Scientist: Our target is a DUF6538 domain-containing protein from Vibrio, a family named for a domain of unknown function, and the sequence here may be just one domain of it.
Target sequence: MYLFKHPSSVYYTRVNFPSSLQKKGYPTEKRISLLTKERKLAIIRNLEMTAHLKGLFIDLLKDPDMDFYTCSTSIVVVN
The starting binder is an antibody Fv, a VH paired with a VL, numbered sequentially along each chain.
Starting design: VH: QVQLQESGPGLVKPSETLSLTCTVSGGSISFSDSEWTWIRQSPGKGLEWIGHIIGEEVTYYNPSLKSRLTISIDTSKTQFSLKLSSVTAADTAIYYCVRISSDTMALIWGQGTMVTVSS VL: DIQMTQSPSSLSASVGDRVTITCQASQDIGDDLNWYQQKPGKAPKLLIYDATSLQTGVPSRFSGSGSGTDFTFTISSLQPEDIATYFCQHTYGDTSAFGGGTKVEIK

In silico complex, binder last:
Amino acid sequence: MYLFKHPSSVYYTRVNFPSSLQKKGYPTEKRISLLTKERKLAIIRNLEMTAHLKGLFIDLLKDPDMDFYTCSTSIVVVN
Amino acid sequence: QVQLQESGPGLVKPSETLSLTCTVSGGSISFSDSEWTWIRQSPGKGLEWIGHIIGEEVTYYNPSLKSRLTISIDTSKTQFSLKLSSVTAADTAIYYCVRISSDTMALIWGQGTMVTVSS
Amino acid sequence: DIQMTQSPSSLSASVGDRVTITCQASQDIGDDLNWYQQKPGKAPKLLIYDATSLQTGVPSRFSGSGSGTDFTFTISSLQPEDIATYFCQHTYGDTSAFGGGTKVEIK
């Protein structure tokens, strides 16, 4: 699990790029805000973000014209 | 190197609106991966947390200021802003903007700007 | 609101002394507590976050302990450059607040 907390108590996910994408010039890791200070909600959002990013990595390997930085990694905040 | 600078009027009359901006320079930043905070400091109240924006839309306000307070980000201008309406002498303080990036967990503080509320 | 009661408001100690500062929260805040150092004319500097975690680049003579409502900040051997005012801050939930500060001086 790549969940961690900033000094503000805001939670982040840390995801490692696969080695195949690192060879294409992507960094070793990316850190993405989960936009919450609540641990229970952060755990849920971390699972959702991790699943989304793993799917995105598969698509990036299939499509050489796709770029990670133009894809949405935002969490939609409800309430 | 990312640097923060607060700007706005140094003197504000009672009952008017205090408006400050925090301008970011010296590097590329991602607003979606950043946290922005206003903090003020006065001899009478010490350090006081004002409000916090996570990314671009999730906002938290100090309950004692919430009814008079708006904080916001303008990504096109690389600016983080504060508006505090109906000011009194109790709002006299040094105002700081603060950023936390996702990459380093380092807090970057502005130099601070003194705001005096007086007739 | 969560109130932070910091003690003492000031202290005077000799170089090499162990210095202890406390903060008490009005409710359980878990580990959501930071410690800052502020020198005159400067913005505060984060020393410790999550009650016990030392920020990168901060000397190991600084430490924090506690959880829940009672927190302690310690300077194991006071140095001349440690003359400053120290603040605790909670970051629990939707708000944040600072303690009143502790001014540390050298005798």
What does the site look like?

Colleague: It is mostly strand and loop. Target F4, K5, H6, S9, V10 and Y12 lie on strands, as do K30 to S33. P7, S8, L35 to K37, T73 and S74 are in loops. So there is a lot of positive charge (K5, K30, R31, K37) around greasy patches such as P7, V10 and L35. In the starting model, VH D33 and VL D32 and D50 form salt bridges with target lysines, while VH E35 hydrogen-bonds to target H6, S8 and Y12. Every effect I report comes from a structure prediction model's scoring of the interface; the structures are computed too, and nothing is measured.

Scientist: The first variant carries VH I54G, I100V and S102A with VL N34Q. VH I54 lies against target V10 and L35, I100 against H6 and S102 against Y12, while VL N34's side chain hydrogen-bonds to the backbone of P7. Should I expect these mutations to leave binding intact, or change it?

Colleague: Change it, for the worse, and by a large predicted margin. The model no longer places the binder with confidence, so there are no new contacts to read. Three of the four mutations trim a side chain, which may cost contact, but nothing here separates them. The starting design stays the best design so far.

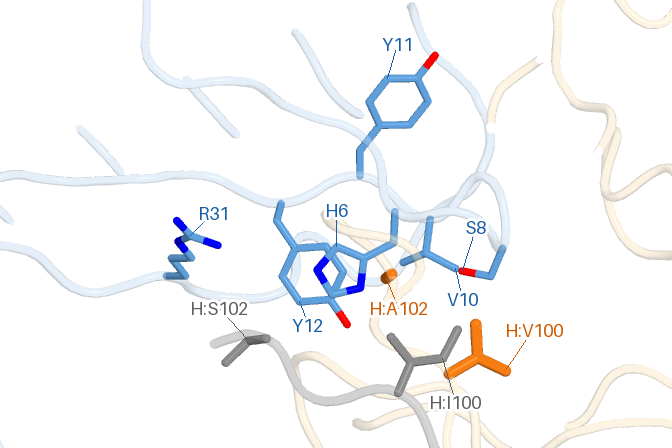
Close-up of VH S102A and I100V, with the variant laid onto the earlier design's pose: old side chains gray, new ones orange, and target residues including H6, Y12 and R31 blue. These views use one predicted model apiece and draw its polar contacts as dashes; the text follows the consensus of the predictions, so the two can differ.

Scientist: Next, VH V58L with VL T91E. V58 rests on target V77. T91, in CDR-L3, sits against S8 and hydrogen-bonds to S9 through both its side chain and its backbone. Would one anticipate this variant to bind less well than the best design so far?

Colleague: Yes, weaker binding is predicted. VL E91 keeps the contact with S8 and the backbone bond to S9 but loses the side-chain bond, and VH L58 only grazes L35. The salt bridge from VH D33 to target K30 also disappears. Those losses fit the decline, though the two mutations can't be told apart.

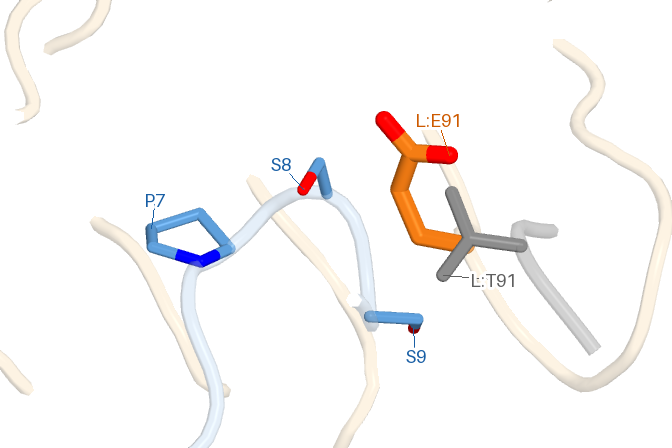
Close-up of VL T91E beside target P7, S8 and S9.

Scientist: Now four from the starting design: VH E35G and V58I, VL Y49L and G93F. E35 makes those hydrogen bonds to H6, S8 and Y12, V58 touches V77, Y49 lies on P7, and G93 just brushes K37. What's the binding verdict?

Colleague: Unfavorable: much weaker binding is predicted, again without a trustworthy placement. Glycine has no side chain to replace E35's bonds, which may matter, but this variant can't assign the blame.

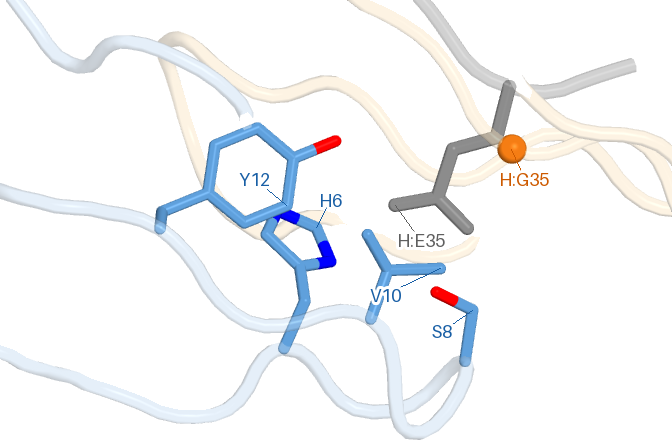
Close-up of VH E35G near target H6, S8, V10 and Y12.

Scientist: Another four: VH H52L, Y60N and S101A, with VL Y49V. H52 grazes S8, V10 and K37, Y60 lies along K37, S101 brushes H6, and Y49 covers P7. Is the set likely to be harmful to binding?

Colleague: No, likely neutral; the prediction is about level. VL V49 still covers P7, so a smaller greasy side chain seems to serve there. VH N60 touches K37 only lightly, and A101 has no lasting contact. Gains elsewhere, such as VH I54 against S33, may offset the losses. The set isn't carried forward.

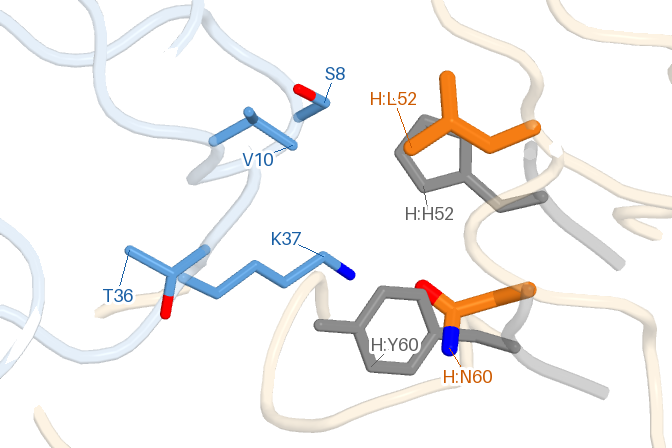
Close-up of VH H52L and Y60N around target S8, V10, T36 and K37.

Scientist: Two in the VL: D50Y and Q55E, both in CDR-L2. D50 forms a salt bridge with target K5, and Q55 has no steady contact. Describe the binding consequence.

Colleague: Improvement, as predicted. Y50's side chain hydrogen-bonds to the backbone of K5 and lies over K5, H6 and P7. E55 still touches nothing steadily. The broad aromatic ring probably gains more surface than the lost charge pair was worth, though the two mutations came together. Both are carried forward.

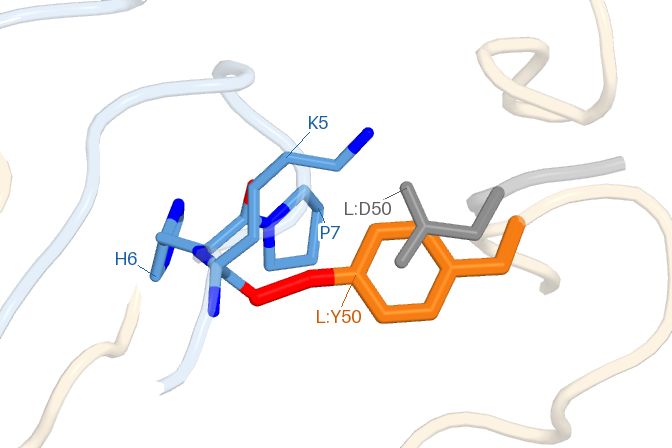
Close-up of VL D50Y against target K5, H6 and P7.

Scientist: On that new best, a single mutation in CDR-H3: VH I100P, where I100 sits on target H6. Could you give me your verdict: a help, a hindrance, or neither?

Colleague: A help, by prediction. P100 still sits on H6, so its own contact doesn't explain the gain. Elsewhere, VH D33, which had lost its salt bridge to K30 in the previous best, regains it and also touches I32. Proline stiffens a backbone, which may favor a useful loop shape, but that is a guess. I100P is carried forward.

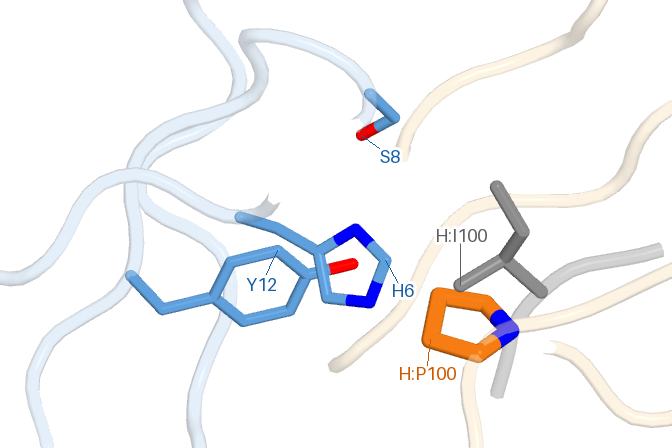
Close-up of VH I100P near target H6, S8 and Y12.

Scientist: Then VH T104I, in the same loop. T104 hydrogen-bonds to target R31 through its backbone. Should I expect this to leave binding intact, or change it?

Colleague: Change it, for the worse, and the predicted drop is large. I104 merely skims H6 and R31, and the backbone bond is gone. A bulkier, purely greasy side chain probably sits poorly beside charged R31. The best design so far is unchanged.

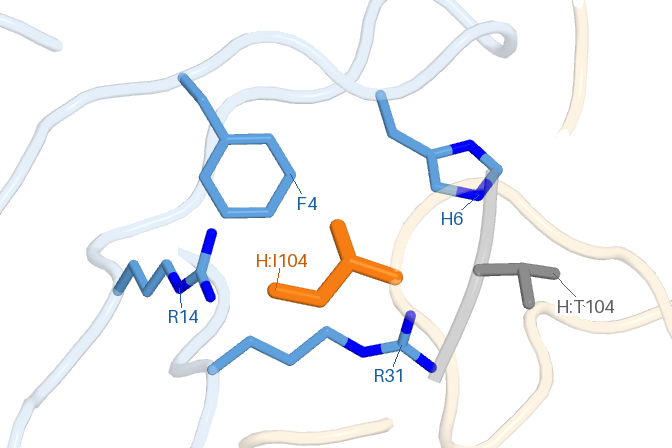
Close-up of VH T104I, with the old binder laid onto the new pose, near target F4, H6 and R31.

Scientist: One residue earlier, VH D103F. D103 makes only slight contact with target R31. Would one anticipate this variant to bind less well than the best design so far?

Colleague: No, comparable binding is predicted. F103 makes the same slight contact with R31. The old side chain was doing little, so there was probably little to lose. It isn't adopted.

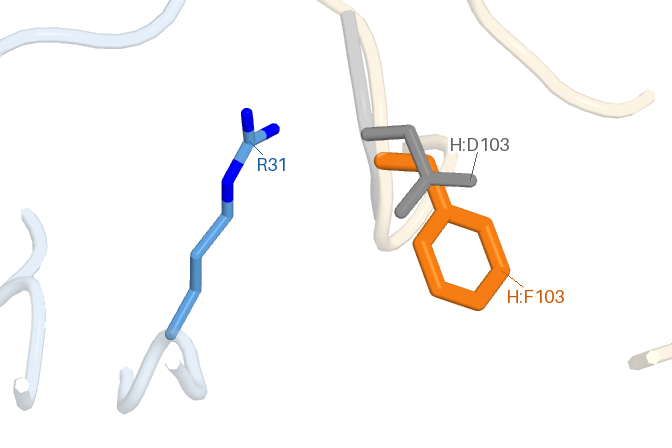
Close-up of VH D103F beside target R31.

Scientist: Four in the VH: S32N, D33Q, S34H and Y60I. D33 has its salt bridge with K30, contact with I32 and a backbone-to-backbone hydrogen bond with S33. S32 and S34 touch the target lightly, and Y60 lies on K37. What's the binding verdict?

Colleague: Unfavorable: weaker binding is predicted. Q33 gives up all three of D33's contacts and rests on T73 instead, while I60 still covers K37. Glutamine is uncharged and cannot form a salt bridge with K30, a plausible part of the loss, but the four aren't separated.

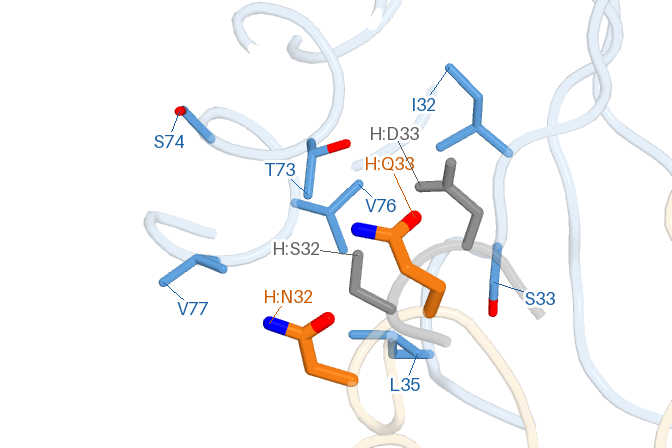
Close-up of VH D33Q and S32N near target I32, S33, L35 and T73.

Scientist: Back to CDR-H3 with VH A106I. A106 has only a passing contact with target H6. Is it likely to be harmful to binding?

Colleague: Yes, likely harmful on the prediction. I106 has no steady contact, while VH S101 and S102 lose their backbone hydrogen bonds to R31. VH M105 gains contact with H6 and Y12, evidently without making up for it. The larger side chain may disturb the loop around it. A106 stays.

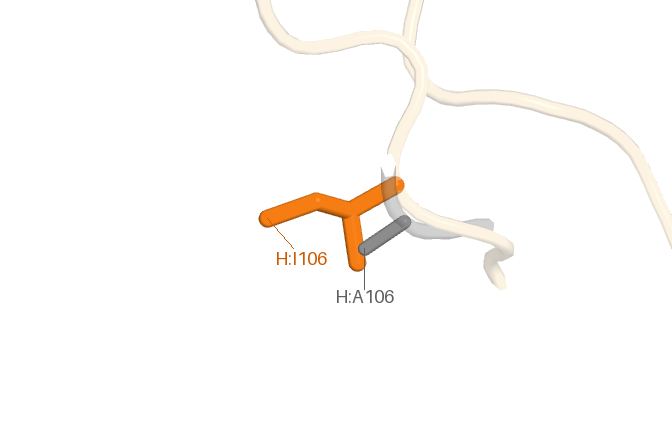
Close-up of VH A106I, with no target residue close enough to be drawn.

Scientist: Next, VH I54V with VL Y50D, the latter restoring the original residue. I54 lies against target V10, L35 and K37; Y50 has its bond to K5's backbone and its contact with K5, H6 and P7. Describe the binding consequence.

Colleague: Decline, as predicted. D50 just touches K5, and V54 keeps V10 and L35 but not K37. Both new side chains are smaller and probably cover less surface. The pair can't be divided, and neither is kept.

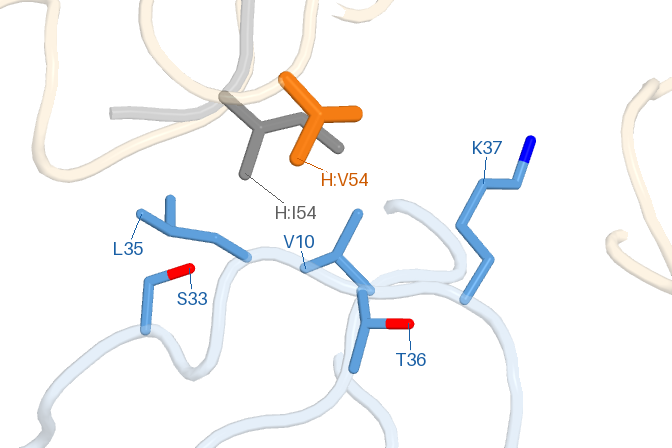
Close-up of VH I54V near target V10, L35, T36 and K37.

Scientist: VH E35G, this time alone. In the best design so far, E35 hydrogen-bonds to target S8 and Y12 and sits against V10. A help, a hindrance, or neither?

Colleague: A hindrance, and a large one by prediction. G35 has only a faint contact with V10, and VH D33's links to K30, I32 and S33 go too. With no side chain, glycine cannot replace E35's bonds. Here the loss belongs to this one mutation.

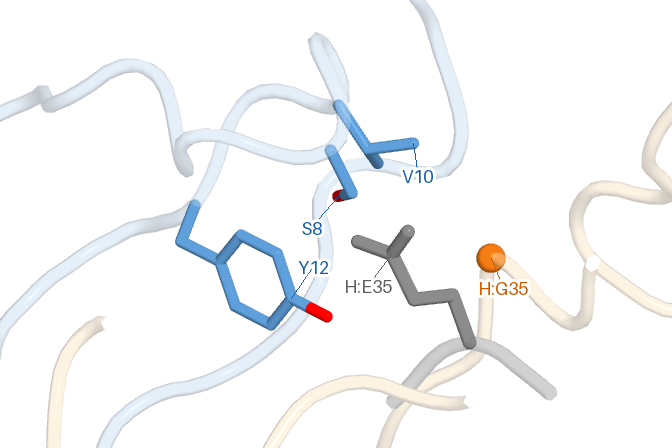
Close-up of VH E35G near target S8, V10 and Y12.

Scientist: Four again: VH S32L, A106M and L107H, with VL Y50L. The three VH residues make only light contacts, L107 with H6 among them, whereas Y50 holds K5, H6 and P7. Should I expect binding to stay intact, or change?

Colleague: Change, for the worse, on the prediction. VL L50 keeps only K5 and has no polar group to bond with its backbone. VH L32 gains T73, and VL D31 gains a salt bridge with K5, but those don't rescue the variant. Which mutation costs most is unresolved.

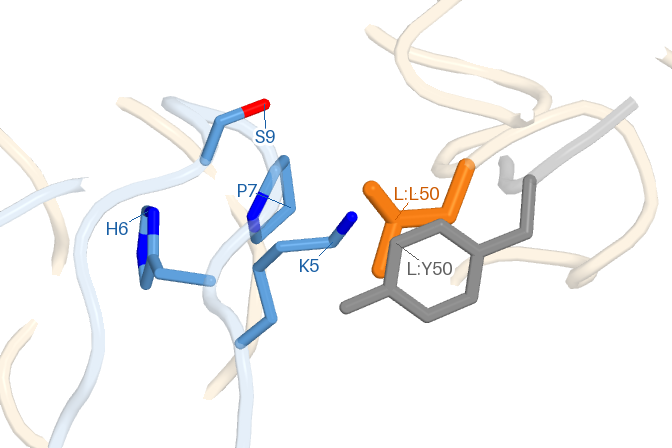
Close-up of VL Y50L near target K5, H6, P7 and S9.

Scientist: Now VH S34V and VL D32R. S34 brushes target Y12 and S33, and D32 forms a salt bridge with K5. Would one anticipate weaker binding than the best design so far?

Colleague: Yes, weaker binding is predicted. R32 puts a positive charge near positively charged K5, though it does rest on S9, and V34 gains contact with Y12. Repulsion at K5 is the likeliest reason, but S34V can't be excluded.

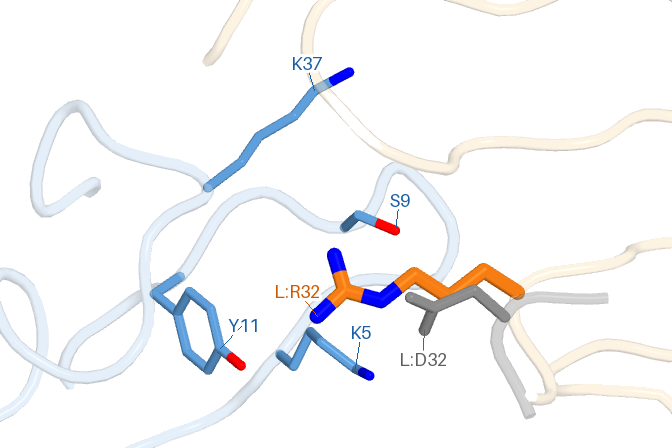
Close-up of VL D32R near target K5, S9, Y11 and K37.

Scientist: A single mutation, VH S102P. S102 hydrogen-bonds to target R31 through its backbone. What's the binding verdict?

Colleague: Indifferent: no real change is predicted. P102 loses that bond and lightly touches E29 and R31. Neighboring residues also reach R31, which may be why the loss is tolerated. S102 remains.

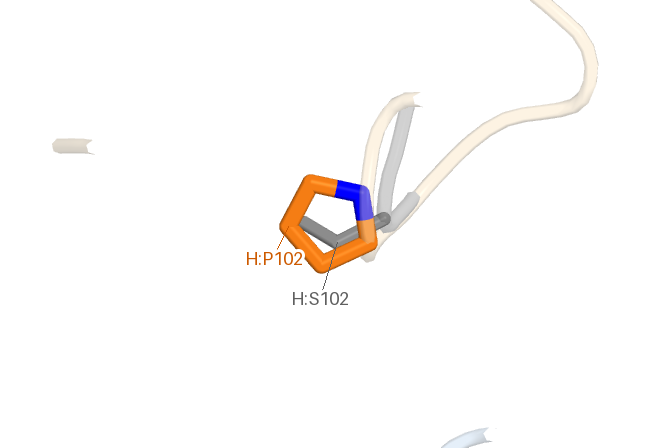
Close-up of VH S102P, with no target residue close enough to be drawn.

Scientist: Four more: VH G55Y and P100Y, VL N34V and Y50E. G55 grazes L35, P100 sits on H6, N34 bonds to P7's backbone, and Y50 covers K5, H6 and P7. Is the set likely to be harmful?

Colleague: Yes, likely very harmful. The model finds no reliable placement, so the contacts can't say why. Valine cannot make N34's side-chain hydrogen bond, one possible factor among four.

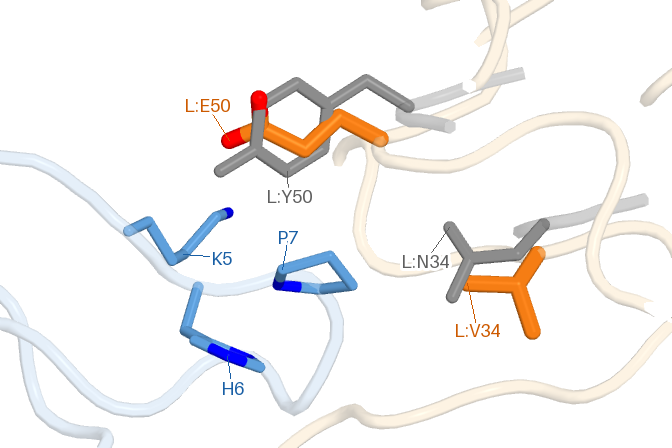
Close-up of VL Y50E and N34V near target K5, H6 and P7.

Scientist: And VH D33E, I54L and L107F with VL T95D. D33 holds K30, I32 and S33; I54 lies on V10, L35 and K37; L107 grazes H6; T95 grazes K37. Describe the consequence.

Colleague: Improvement, as predicted. E33 keeps every contact D33 had and adds a hydrogen bond to T73. L54 covers V10, L35 and T36, F107 sits firmly on H6 and S8, and D95 still only grazes K37. The longer acid and larger aromatic probably reach more of the target, but the credit is shared. All four are carried forward.

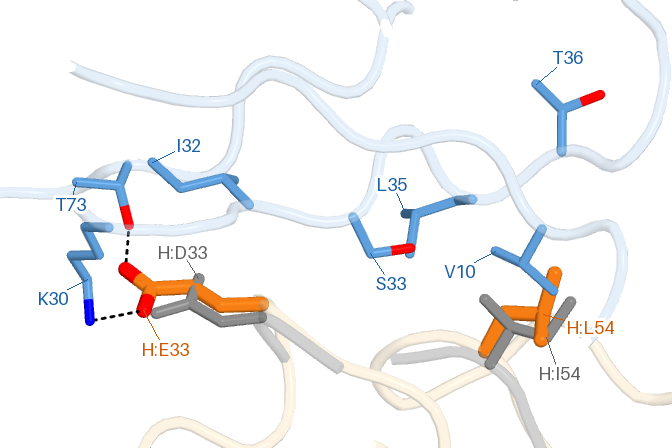
Close-up of VH D33E and I54L near target V10, K30, S33, T36 and T73.

Scientist: So where does that leave us?

Colleague: With that last variant as the overall best, predicted to bind far better than the start. It differs by VH D33E, I54L, I100P and L107F, and VL D50Y, Q55E and T95D.
Final design: VH: QVQLQESGPGLVKPSETLSLTCTVSGGSISFSESEWTWIRQSPGKGLEWIGHILGEEVTYYNPSLKSRLTISIDTSKTQFSLKLSSVTAADTAIYYCVRPSSDTMAFIWGQGTMVTVSS VL: DIQMTQSPSSLSASVGDRVTITCQASQDIGDDLNWYQQKPGKAPKLLIYYATSLETGVPSRFSGSGSGTDFTFTISSLQPEDIATYFCQHTYGDDSAFGGGTKVEIK

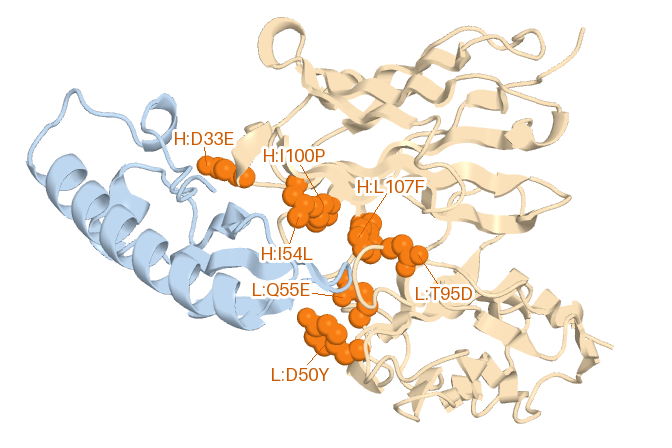
The whole final complex, target pale blue and binder pale orange, with side chains that differ from the start shown as orange spheres.

Scientist: What does this target want from a binder?

Colleague: The predictions favor acids facing its lysines: at VH 33 for K30 and at VL 32 for K5. Uncharged Q33 and positive R32 both appear in weaker variants, though never alone. VH E35 is the clearest requirement, since removing its side chain is very costly even as a lone mutation.

At VL 50, they favor tyrosine, which combines a ring with a polar group; D, L and E there all accompany declines, always with other mutations. VH 54 seems to want a sizeable greasy side chain against V10 and L35, with leucine in the best design. An aromatic at VH 107 looks promising but is untested alone.

In CDR-H3, proline at 100 is favored, while T104 and the small A106 are best left alone: a bulkier isoleucine hurts at either. VH 102 and 103 are more forgiving, as S102P and D103F change little. Avoid positive charge near K5 and extra bulk at VH 104 or 106. Whether any of these designs truly binds remains unknown.